Researcher: The target is an HTH rpiR-type domain-containing protein from Erysipelotrichaceae: MYILDRLTTVFMNSYPGASSYQISAFLLKNQHKSITLTDVQLDNKISKATLVRFSQAGGFSCFPAMLRALKTEI

The starting nanobody, numbered sequentially along its chain, is: EVQLVESGGGLVQPGGSLTLSCAASGSTFSLYNFAWYRQAPGKKRELVAGINIGGNLLYMDSVKGRFTISRDNAKNSVYLQMNSLRAEDTAVYYCAAYPRGDLDTLYWGQGTLVTVSS

Where does it sit?

Modeller: On a mostly helical surface. Its CDRs cover target Thr8, Thr9, Phe11, Met12, Asn13, Leu28 and Lys29, while its framework forms salt bridges with target Asp5 and Lys33. All structures and outcomes here are computed predictions, untested by experiment.

Researcher: In CDR2, Gly50 grazes target Met12; in CDR3, the Asp102 backbone hydrogen-bonds to target Asn13. Gain, loss or no change from G50A/D102S?

Modeller: A predicted gain, making this the running best. Ala50 rests against target Phe11 and Met12, while Ser102 loses the hydrogen bond. The added methyl may fill a hydrophobic gap, but neither mutation can be credited alone.

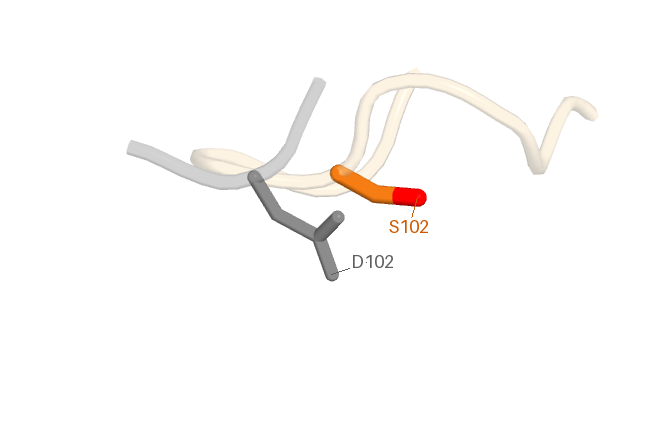
D102S, with the old side chain gray and the new orange; target residues, blue in close-ups, are too distant to appear. Here and below, any dashes link polar atoms that lie close in one sampled model; the text goes by what most predictions agree on, which may be fewer bonds.

Researcher: Phe34 in CDR1 and Tyr59 in CDR2 only brush target Met12 and Lys29, respectively. Does F34W/Y59D lose or gain affinity?

Modeller: It loses a great deal of predicted affinity. No reliable pose emerges; perhaps the larger ring or new charge disturbs the nanobody's own packing.

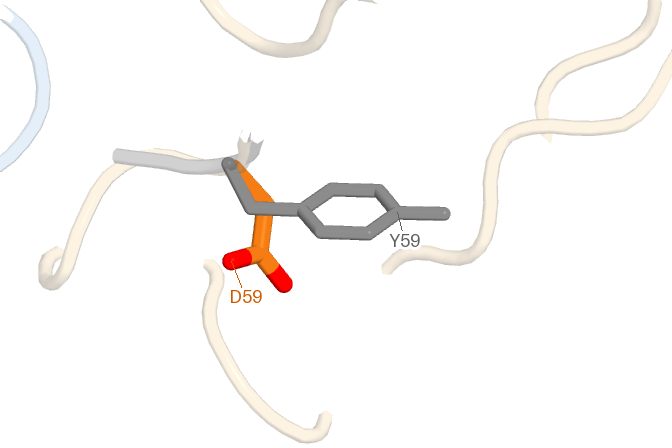
Y59D, with no target residue near enough to draw.

Researcher: Asn33 in CDR1 lies against target Met12, and Arg100 in CDR3 skims target Asn13. Is N33S/R100K a better binder than the running best?

Modeller: Yes, it is predicted to be, and both mutations carry forward. Their own contacts are unchanged, but binder Asn52 now touches target Phe11 and hydrogen-bonds to the backbone there and at Ser14. The smaller serine might let CDR2 settle, though the two effects cannot be separated.

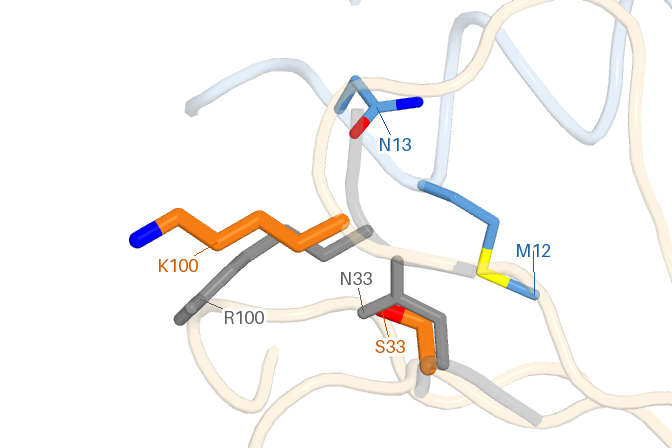
N33S/R100K beside target Met12 and Asn13.

Researcher: Besides those contacts, binder Asn52 touches target Met12. Gain, loss or no change from N52Y?

Modeller: A large predicted loss. The mutant cannot be placed confidently, possibly because a rigid ring does not fit so near the target backbone.

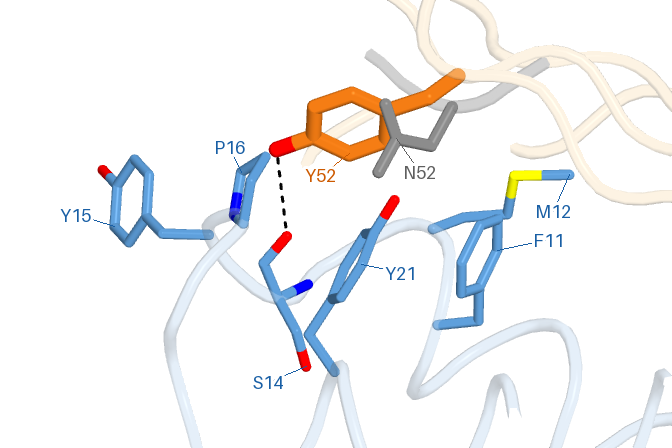
N52Y among target Phe11, Met12, Ser14, Tyr15, Pro16 and Tyr21.

Researcher: In CDR3, the Gly101 backbone hydrogen-bonds to target Asn13, and Leu103 leans on target Thr9. Does G101Q/L103Q lose or gain affinity?

Modeller: Neither, as modelled, so the running best stays. Both glutamines make only glancing contact, suggesting that the old interactions are dispensable in this design.

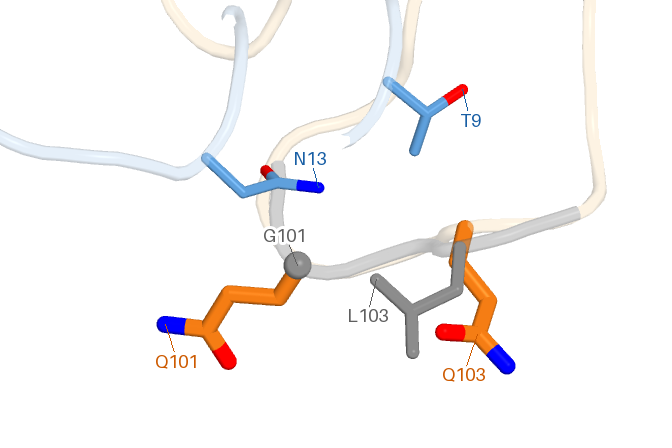
G101Q/L103Q beside target Thr9 and Asn13.

Researcher: Binder Lys100 hardly reaches target Asn13. Is K100Q a better binder?

Modeller: No, they are predicted to be on par, and lysine stays. Glutamine is equally peripheral, so the charge here probably matters little.

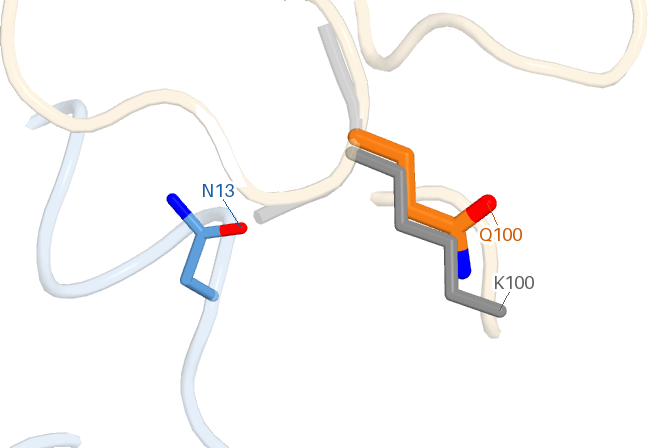
K100Q beside target Asn13.

Researcher: Its CDR3 neighbour Pro99 also just grazes target Asn13. Gain, loss or no change from P99N?

Modeller: No predicted change, so proline remains. Asn99 stays at the margin. Binder Ala50 gains contact with target Met12, and the binder's Leu103 backbone hydrogen-bonds to target Thr9, without evident benefit.

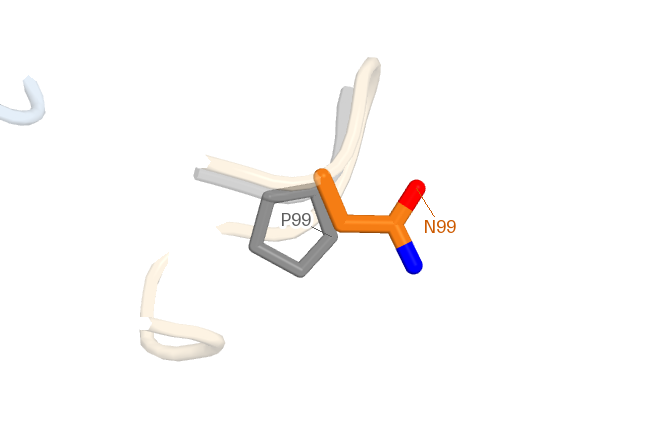
P99N, with no target residue close enough to show.

Researcher: In CDR2, Ile51 brushes target Met12, while Leu58 nestles among target Phe11, Ala25, Leu28 and Lys29. Does I51V/L58P lose or gain affinity?

Modeller: It loses predicted affinity. Val51 remains marginal, and Pro58 keeps only target Lys29. Binder Leu57 takes over target Phe11 and Leu28, while binder Asn56 leaves target Pro16 and Tyr21. Proline plausibly rearranges CDR2, although the valine could contribute.

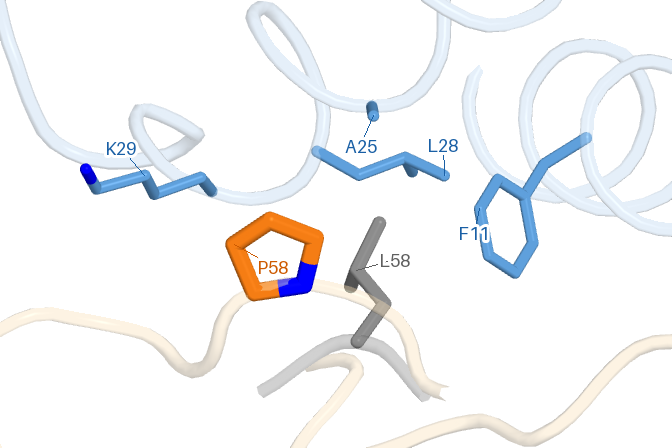
L58P beside target Phe11, Ala25, Leu28 and Lys29.

Researcher: Binder Ala50 sits against target Phe11. Is A50L a better binder than the running best?

Modeller: No, it is predicted to be poorer. Leucine reaches target Thr8, Phe11 and Met12, but binder Asn52 loses its packing against target Phe11 and its hydrogen bonds to the target backbone. The extra bulk probably displaces that neighbour.

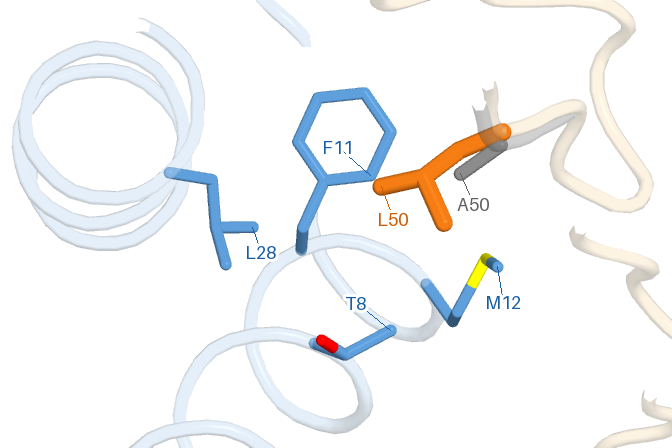
A50L among target Thr8, Phe11, Met12 and Leu28.

Researcher: Ile53 in CDR2 shares a backbone-to-backbone hydrogen bond with target Met12. Gain, loss or no change from I53V?

Modeller: No change is predicted, and isoleucine stays. Valine has no lasting target contact, and binder Asn52 loses its bond to target Ser14, so these bonds seem to contribute little.

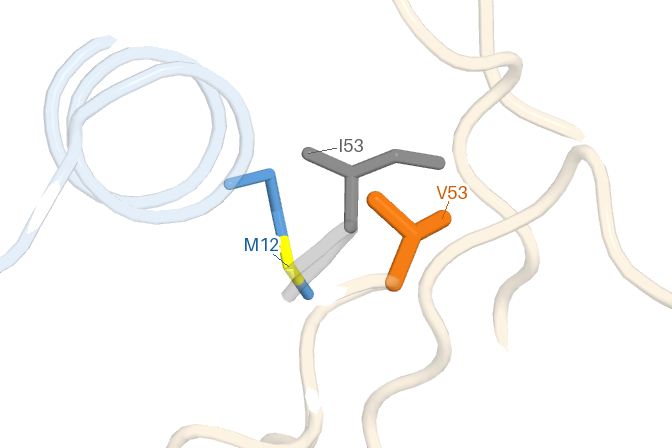
I53V beside target Met12.

Researcher: Back to binder Leu58, amid target Phe11, Ala25, Leu28 and Lys29. Does L58F lose or gain affinity?

Modeller: It is expected to lose affinity. There is no dependable pose to explain why, but a flat ring may fit this patch less well than branched leucine.

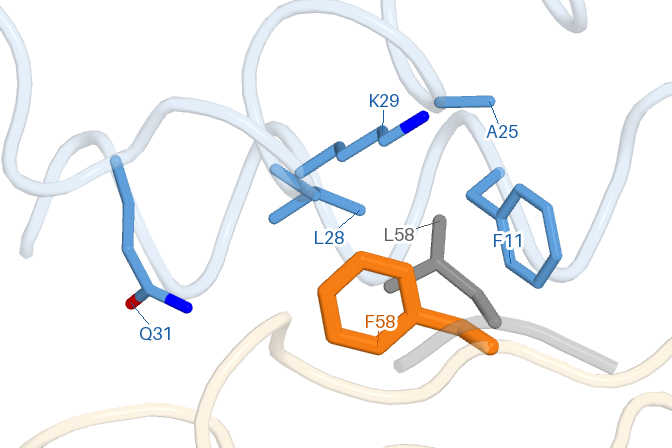
L58F beside target Phe11, Ala25, Leu28, Lys29 and Gln31.

Researcher: Binder Asn52 touches target Phe11 and Met12 and hydrogen-bonds to the target backbone. Is N52M a better binder?

Modeller: No, the prediction puts them level, so asparagine remains. Methionine gives up the hydrogen bonds and lies against target Phe11, Met12 and Tyr21. Hydrophobic contact may compensate, with a flexible chain fitting where tyrosine apparently cannot.

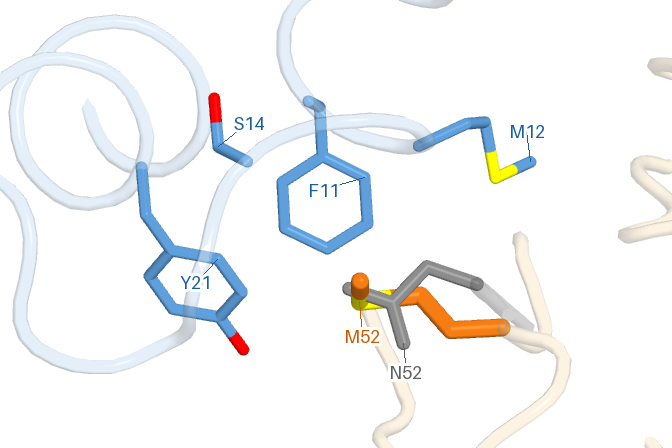
N52M among target Phe11, Met12, Ser14 and Tyr21.

Researcher: Tyr98 in CDR3 covers target Thr8, Thr9 and Met12. Gain, loss or no change from Y98N?

Modeller: A large predicted gain, giving a new running best. Asn98 keeps target Thr9 and Met12 and hydrogen-bonds to target Asn13. Binder Leu103 adds a backbone hydrogen bond to target Thr9 and contacts target Val10 and Asn13. The compact amide probably lets CDR3 settle closer, outweighing losses such as the salt bridge from binder Arg45 to target Asp5.

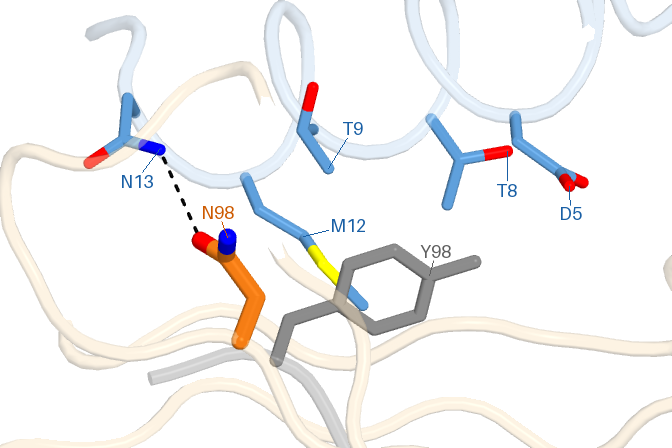
Y98N among target Asp5, Thr8, Thr9, Met12 and Asn13.

Researcher: With binder Asn98 now engaging target Thr9, Met12 and Asn13, does N98S lose or gain affinity?

Modeller: It loses predicted affinity heavily. Serine still touches target Met12 and hydrogen-bonds to target Asn13, but misses target Thr9, and binder Leu103 slips off target Asn13. The hydrogen bond alone seems insufficient; asparagine's reach probably matters too.

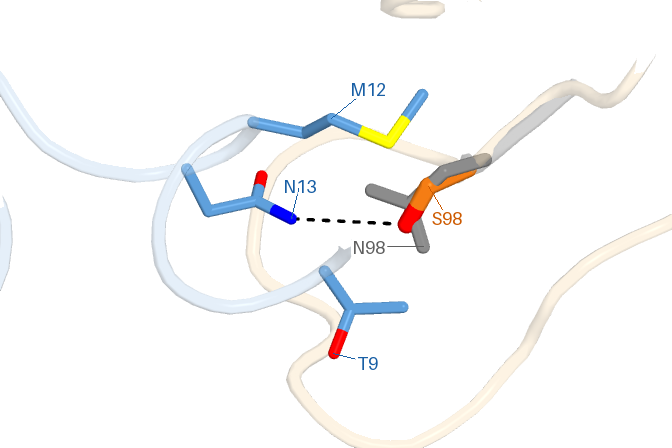
N98S beside target Thr9, Met12 and Asn13.

Researcher: Binder Leu58 still contacts target Phe11, Ala25, Leu28 and Lys29. Is L58W a better binder than the running best?

Modeller: No, it is modelled as poorer. Tryptophan keeps those partners and even hydrogen-bonds to the backbone of target Ala25, while binder Lys44 loses its bond to target Glu73. The contacts do not clearly explain the loss, though the large ring may shift the nanobody.

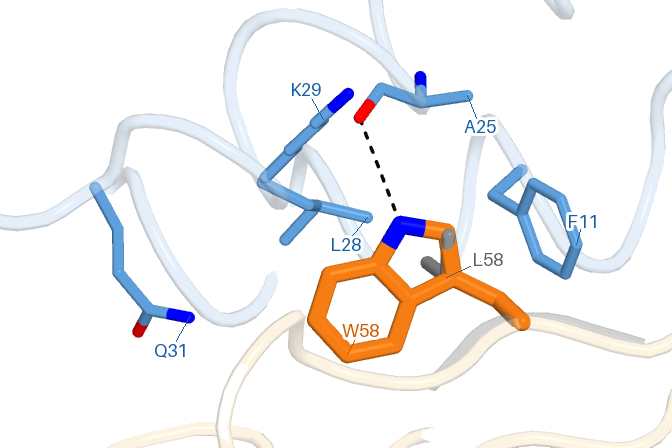
L58W beside target Phe11, Ala25, Leu28, Lys29 and Gln31.

Researcher: Binder Lys100 skims target Asn13, to which the binder's Ser102 backbone now hydrogen-bonds. Gain, loss or no change from K100R/S102D?

Modeller: No predicted change, so the running best stands. Arg100 stays peripheral, Asp102 has no stable contact, and binder Asp104 gains a salt bridge with target Arg6. Since this mutant restores two starting residues, it hints that G50A and N33S drive the earlier paired gains, although the background differs.

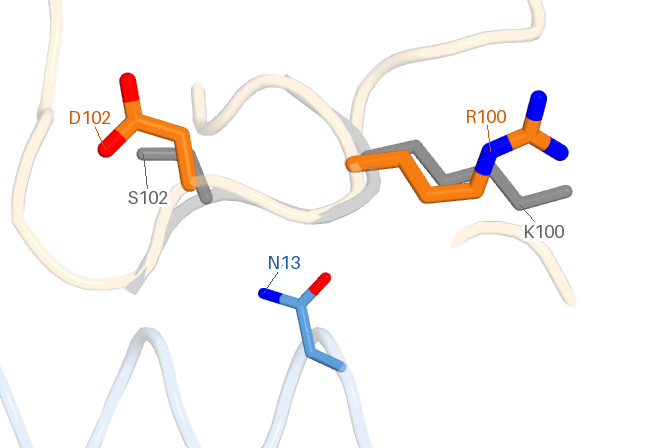
K100R/S102D beside target Asn13.

Researcher: Which design is best overall?

Modeller: N33S/G50A/Y98N/R100K/D102S, predicted to bind far better than the start, with moderate confidence in its interface: EVQLVESGGGLVQPGGSLTLSCAASGSTFSLYSFAWYRQAPGKKRELVAAINIGGNLLYMDSVKGRFTISRDNAKNSVYLQMNSLRAEDTAVYYCAANPKGSLDTLYWGQGTLVTVSS

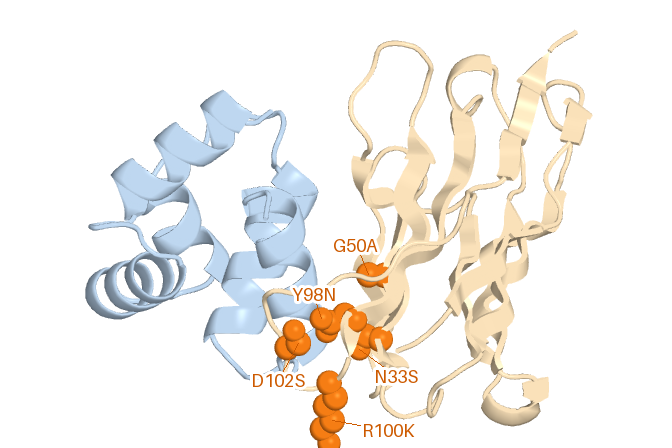
The final complex, with the target pale blue, the binder pale orange and side chains that differ from the start as orange spheres.

Researcher: What does this target want from a binder?

Modeller: The predictions favor compact side chains around target Phe11, Met12 and Asn13. The clearest preference is asparagine at binder position 98, which both reaches target Thr9 and hydrogen-bonds to target Asn13. Binder position 58 suits leucine, against target Phe11, Ala25, Leu28 and Lys29. Binder Ala50 and Ser33 look favorable, though each comes from a paired change, and position 52 accepts asparagine or methionine. Binder positions 99 to 103 tolerate the substitutions tried.

The predictions disfavor leucine at binder position 50, tyrosine at 52, proline or large aromatics at 58, serine or tyrosine at 98, and the F34W/Y59D pair. On this surface, fit appears to matter more than extra contacts.